Side-chain changes in a minibinder against a tetracycline repressor-like protein

The target is a tetracycline repressor-like C-terminal domain-containing protein from Erythrobacteraceae: MFEATVELWFEPHVAIMEEVASSDLPSNRKMYEFFARRFAVNRERYRADPIAFARMCEAGAARFERARGFVDLADHYLSELIAQAQHDGYFAGLEIDQCLSLINQMVSSYTIPDGLIYIEERLNEDKLARIIDTIFIGLSSEDGGARGVNTLRIAT

The starting design is a minibinder of 65 residues: MTKTERLNALFAIIANPDSSMREAKEAYLEFERVYRSGPATEAQEQLEDAAKKVYKKKLLDFVRQ

Predicted complex (target, then binder):
Amino acid sequence: MFEATVELWFEPHVAIMEEVASSDLPSNRKMYEFFARRFAVNRERYRADPIAFARMCEAGAARFERARGFVDLADHYLSELIAQAQHDGYFAGLEIDQCLSLINQMVSSYTIPDGLIYIEERLNEDKLARIIDTIFIGLSSEDGGARGVNTLRIAT
Amino acid sequence: MTKTERLNALFAIIANPDSSMREAKEAYLEFERVYRSGPATEAQEQLEDAAKKVYKKKLLDFVRQ
């Protein structure tokens, strides 16, 4: 019974990740859809029943190993998207693990479902699209986005 | 140990059904680091493709338990 409830929680996200990763979309659209569709699943669940949503977040936390496994699965799919984007000429100044870490941090408000309980009204698809565009511009810069705050010189 | 020998050893850990998810993850991340450290042969590319598929399947199976 608890197992079936946990499966229903993760399965729509797994389906989205596979559909996006296997799509023919451009790299920036793939990354937007990867996060936006999963955000929409969580937001709709929250809006439909905030109490049940909070209960499912608690159940996921109680099943820490399974929740960690899902995070690792999502990171695996995102790494594939980053590699595809690098093949297309994006993120050239960064290792995949660096991209993964930065991207996850920048979109964490949209991917960590517990945050919906507190800041749902601040989150929307238009802002997420701007965040994704900013990621692609900033992390594809010459030094991987490190230029401004930390003035690094590339030796010739 | 050659790059190919290192990659094969790491693949064996990833594919081993007795490896824990933690062991498989650590081996996979090291596999990718070694693979990306320099140019890859066609055989190494095929091995990396297999490693990605095996690791993804392990993650899917673990999540869907």

The site lies on target helices and combines nonpolar residues, including F10, G69, F70 and L73, with H76, Y77 and acidic residues such as E11, E18, D72 and E80. No experiment stands behind what follows: both the structures and the effects of the changes are computed.

The starting binder engages mainly through its third helix. Binder L59, L60, F62 and V63 cover the area around target G69 and L73, Y55 rests on target H76, and K56 and R64 form salt bridges with target E18 and E11, respectively. From the second helix, binder K25 pairs with target D72 and Y28 meets target H76. Each variant is built on the best design so far, called the reference, and compared with it.

1. Changing K to Y at position 56, L to V at position 59 and L to F at position 60 is predicted to destabilize the complex greatly. In the reference, binder K56 pairs with target E18 and lies against H76 and Y77, while both leucines touch target L73. The variant cannot be placed reliably, so its contacts are unknown. Removing a charge while reshaping two packing residues plausibly spoils the fit, but no single change can be blamed.

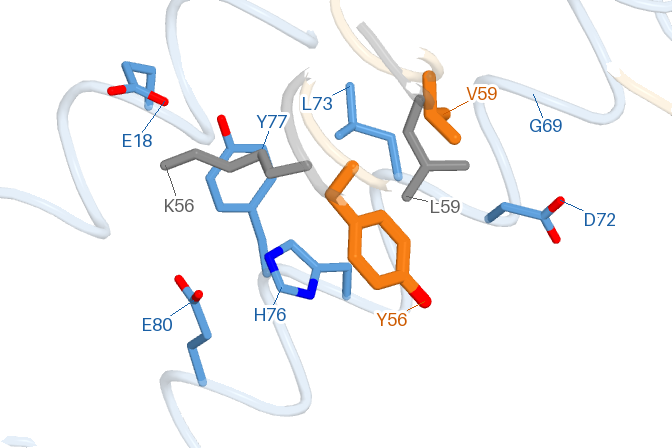
L to V at position 59 and K to Y at position 56 near target E18, L73 and H76, with old side chains gray, new ones orange and target residues blue. Dashes in these pictures mark polar contacts in a single prediction; the discussion ignores those that don't recur across predictions.

2. Predicted binding is sharply reduced by K to T at position 56, L to E at position 59 and Q to E at position 65. No dependable binding geometry emerges. Binder L59 normally lies against target D72, L73 and H76, so glutamate there might repel D72, and threonine cannot reproduce the salt bridge from K56 to target E18.

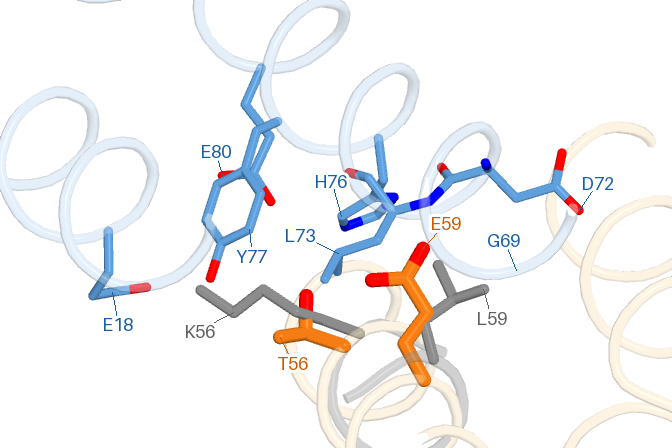
L to E at position 59 and K to T at position 56, overlaid on the reference pose near target E18, D72 and L73.

3. Combining K to N at position 56, F to K at position 62 and V to W at position 63 gives a large predicted loss. In the reference, binder F62 covers target E65 and G69, and V63 nestles among target F10, G69, F70 and L73. Tryptophan may be too large for that space, though the variant's placement is too uncertain to tell. Position 56 again changes alongside others, leaving its own importance unresolved.

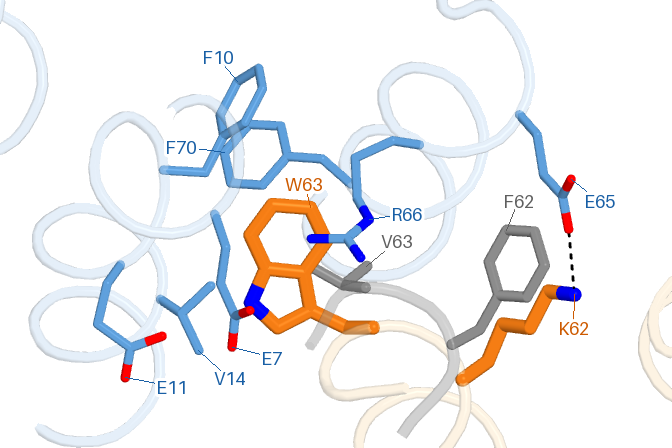
V to W at position 63 and F to K at position 62, with target F10, E65, R66 and F70.

4. Changing R to E at position 64 is predicted to be neutral. The salt bridge to target E11 disappears, and the glutamate only grazes target E7 and V14. Tolerance of a charge reversal suggests that this bridge is dispensable in the starting design, which remains the reference.

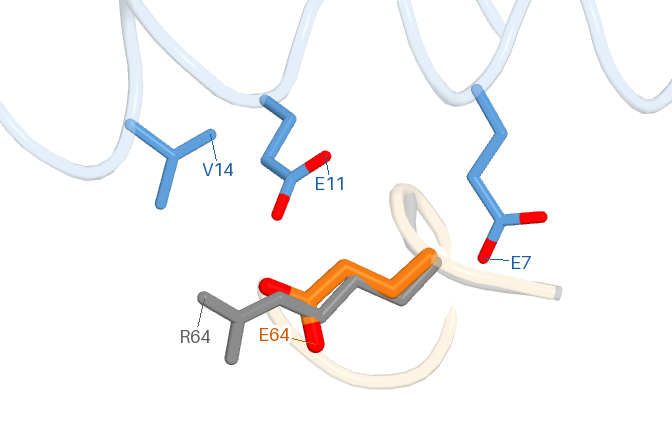
R to E at position 64 beside target E7, E11 and V14.

5. The variant with L to Y at position 59, L to F at position 60 and R to Y at position 64 is predicted to be strongly deleterious. Both binder leucines that touch target L73 become aromatic, and the partner of target E11 loses its charge. The rings may crowd closely packed helices, but there is no trustworthy model of the complex to confirm it.

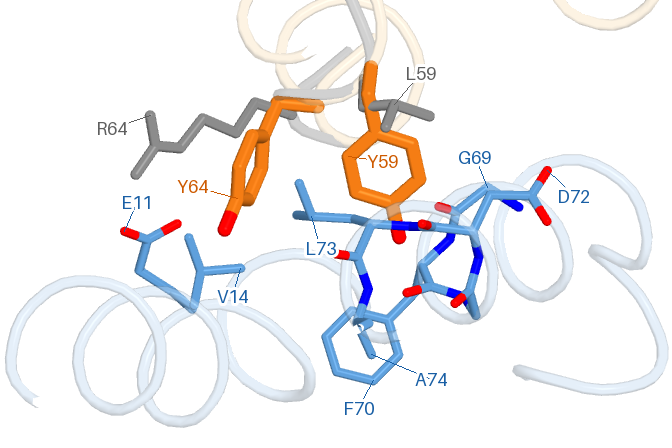
L to Y at position 59 and R to Y at position 64, superimposed on the reference pose near target E11, D72 and L73.

6. With Q to R at position 65, predicted binding is essentially unchanged. This terminal binder residue makes a backbone hydrogen bond with target R66 before and after the change, which probably explains why its side chain matters little. The change is not kept.

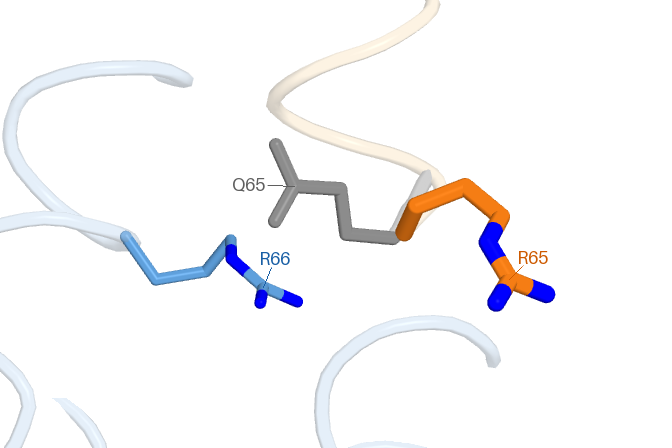
Q to R at position 65 next to target R66.

7. The predicted effect of Y to M at position 28, L to Y at position 60 and F to H at position 62 is strongly negative. In the reference, binder Y28 contacts target H76, L60 contacts L73, and F62 contacts E65 and G69. Disturbing these packing points together may be too much, although the variant yields no reliable arrangement to inspect.

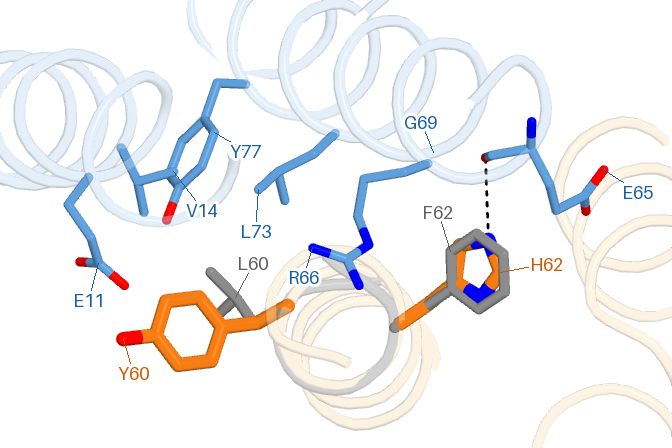
F to H at position 62 and L to Y at position 60, with target E65, G69, L73 and Y77.

8. Changing K to S at position 52 is predicted to stabilize the complex. The lysine only brushes target H76 and E80, whereas serine forms a hydrogen bond with H76. Binder K56 also gains a salt bridge to target E80. A short polar side chain seems to suit this spot better than a long, flexible one, even beside an acidic residue. This variant becomes the reference.

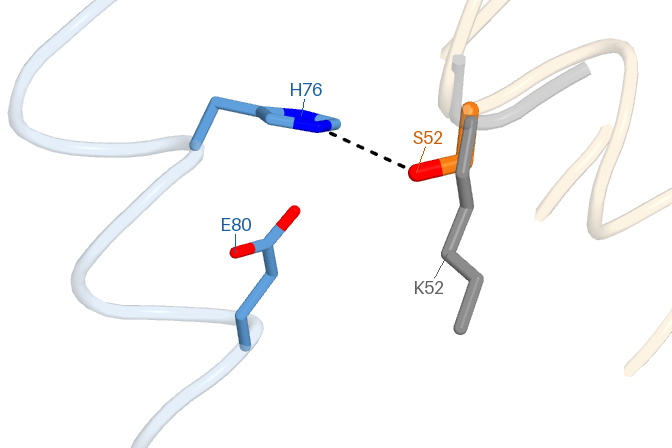
K to S at position 52 beside target H76 and E80.

9. Together, T to D at position 4, E to R at position 48 and V to I at position 63 bring a predicted gain. Position 4 has no lasting target contact in either form. Binder R48 makes a new salt bridge with target E80, which also gains a hydrogen bond from S52 and loses its bridge to K56. Binder I63 keeps the contacts with target R66, G69 and F70, and touches L73 where the reference valine touches F10. Both charge matching and fuller nonpolar packing may contribute. All three changes pass into the new reference.

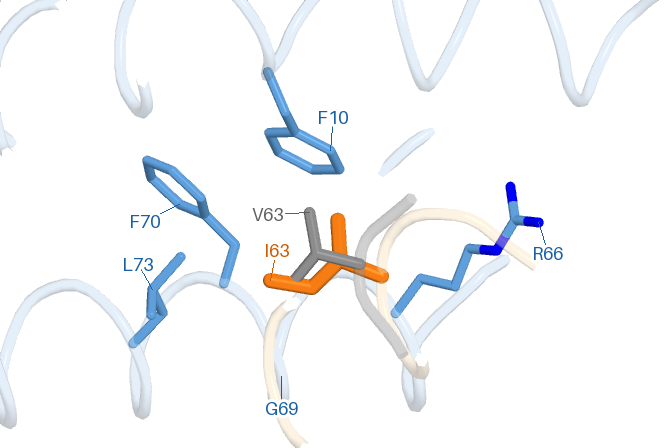
V to I at position 63 among target F10, R66, G69, F70 and L73.

10. Changing N to D at position 8 leaves predicted binding about the same. Neither residue on the binder's first helix keeps contact with the target, so the added charge probably has little to act on. The reference stands.

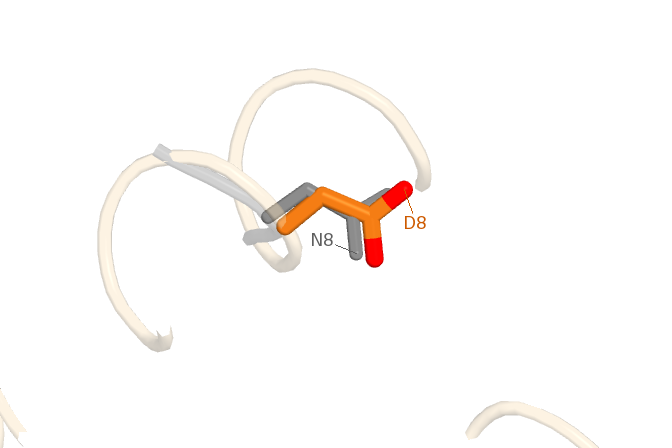
N to D at position 8, with no target residue near enough to draw.

11. Changing I to D at position 63 is predicted to destabilize the complex severely. Aspartate retains the backbone hydrogen bond to target R66, still touches L73 and adds a salt bridge to R66, but packing against G69 and F70 is gone. The links from binder S52 to target H76 and from R64 to target E11 also vanish. The likely lesson is that a new salt bridge cannot repay the cost of putting a charge in a nonpolar patch.

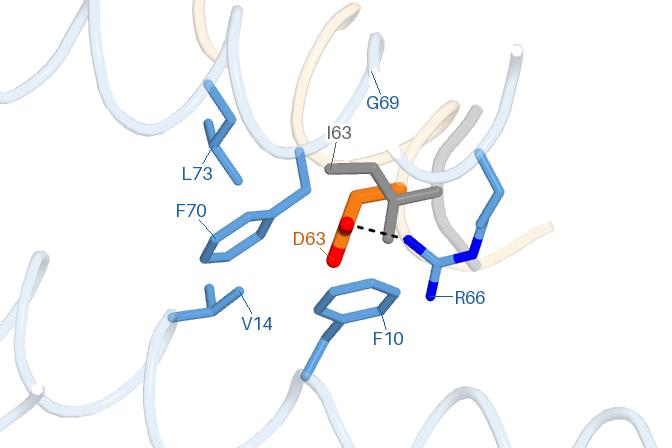
I to D at position 63, with target R66, G69, F70 and L73.

12. Predicted binding is reduced by E to L at position 30, S to Y at position 52 and I to V at position 63. Position 30 stays out of steady contact. Tyrosine lies against target H76 and E80 and makes a backbone hydrogen bond with H76, but lacks serine's bond to E80. Valine keeps target G69 and F70 while losing L73 and the backbone bond to R66. Either interface change could account for the decline.

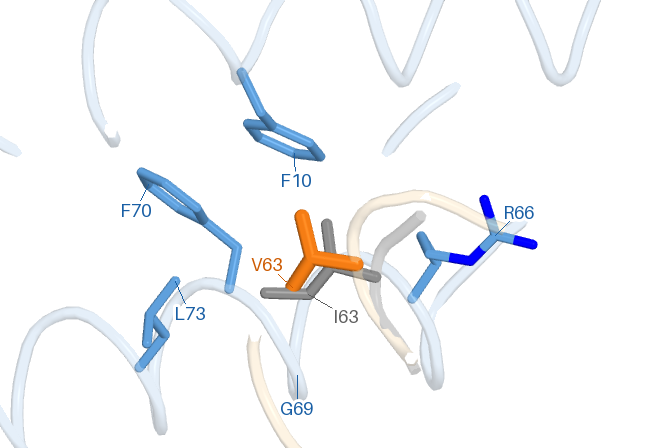
I to V at position 63 near target G69, F70 and L73.

13. A large predicted loss follows L to A at position 10, R to E at position 22 and K to Q at position 57. None of these positions holds a target contact before or after. Elsewhere, however, binder K25 loses its packing and salt bridge with target D72, R36 shifts from target I96 to Q86, and K56 picks up target L73 and E80. The pattern suggests an indirect effect on how the binder sits.

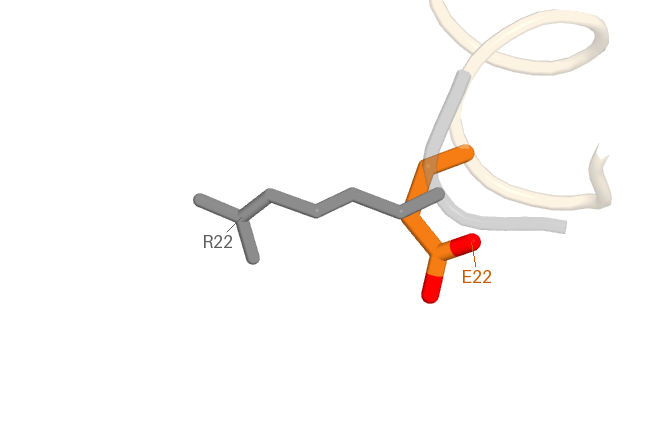
R to E at position 22, with the old binder overlaid on the new pose and no target residue close enough to draw.

14. The predicted effect of L to Q at position 29 is neutral. Neither side chain on the binder's second helix steadily touches the target. Binder K25 comes near the like-charged target R68 without evident cost, and the reference is retained.

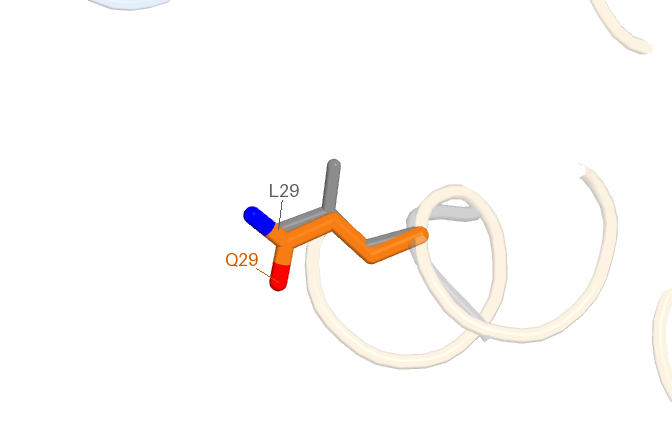
L to Q at position 29, with no target residue in drawing range.

15. On its own, L to A at position 10 is predicted to be deleterious. The position has no direct target contact, yet binder K25 again lets go of target D72, and K56 replaces R48 as the salt-bridge partner of target E80. Leucine may support the binder's internal packing and thereby align its helices. The loss is smaller than in variant 13, so this change seems to explain only part of that result.

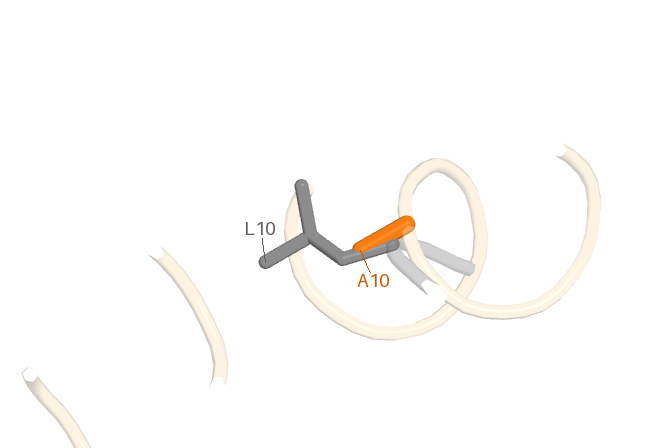
L to A at position 10, with the old binder superimposed on the new pose and no target residue near enough to show.

16. Changing R to M at position 64 reduces predicted binding. Methionine preserves contact with target E7 but cannot form the salt bridge to E11. Like charges also approach, binder K25 nearing target R68 and binder E32 nearing target E80. Because glutamate loses the same bridge without penalty in variant 4, the bridge alone is an incomplete explanation. Its value may depend on the surrounding design or on the replacement.

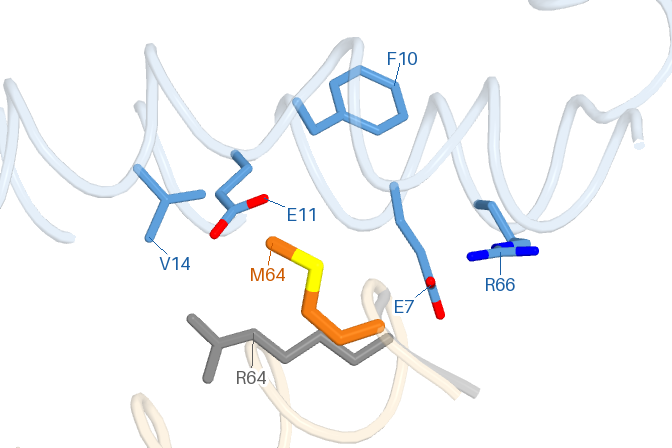
R to M at position 64 beside target E7, E11 and V14.

17. The combination of L to M at position 7, R to E at position 22 and E to P at position 42 is predicted to be neutral. Binder E22 gains a salt bridge with target R68, while the other two positions make no stable target contact. Binder E32 also approaches target E80, a repulsion that might offset the new pair. These changes are not carried forward.

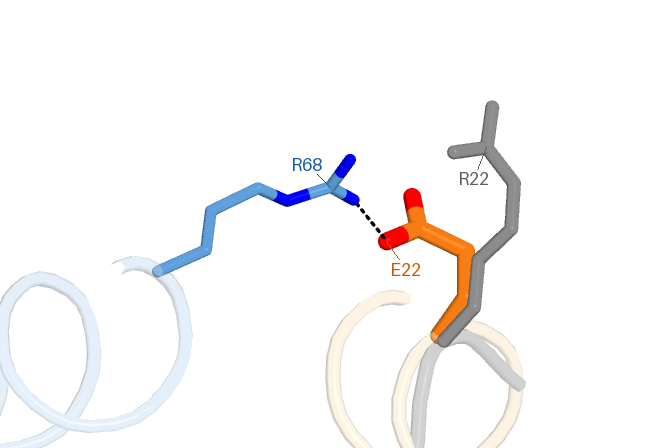
R to E at position 22 with target R68.

18. After A to K at position 50, predicted binding is effectively unchanged. Although this position belongs to the binder's main interface helix, neither residue engages the target, which suggests that it faces away from the site.

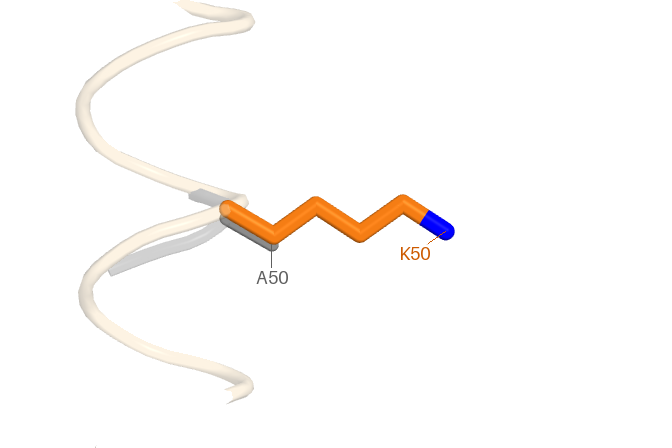
A to K at position 50, with no target residue close enough to appear.

The best design overall is variant 9, whose predicted binding is greatly improved over the start and whose interface is modelled with confidence. It carries T to D at position 4, E to R at position 48, K to S at position 52 and V to I at position 63: MTKDERLNALFAIIANPDSSMREAKEAYLEFERVYRSGPATEAQEQLRDAASKVYKKKLLDFIRQ

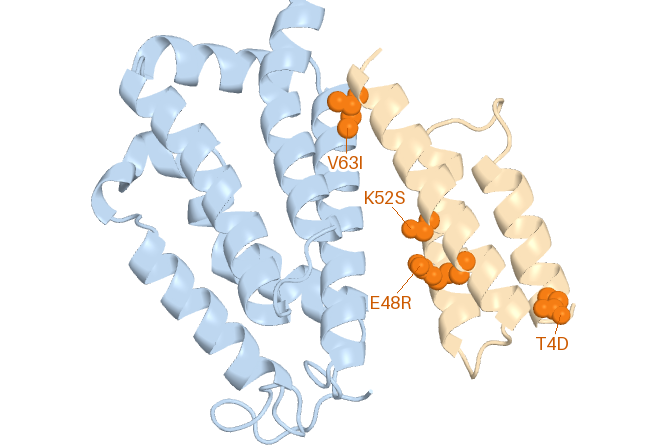
The final complex, with the target pale blue, the binder pale orange and side chains that differ from the start as orange spheres.

For this target, the predictions favor a helix that lays nonpolar side chains over target G69, F70 and L73. The clearest case is binder position 63, where the best design has isoleucine and aspartate is heavily penalized. Binder L59, L60 and F62 complete that surface, with Y28 and Y55 against target H76. Keeping them is the cautious choice, although Y55 is never varied and the others change only in groups.

Around this patch, the predictions favor a small hydrogen-bonding residue at binder position 52, facing target H76 and E80. The best design also matches target acids with positive side chains: binder K25 with D72, R48 with E80, K56 with E18 and R64 with E11. The predictions argue against an acid in the nonpolar patch, replacing several packing residues at once, methionine at position 64, and trimming binder L10, which appears to matter without touching the target.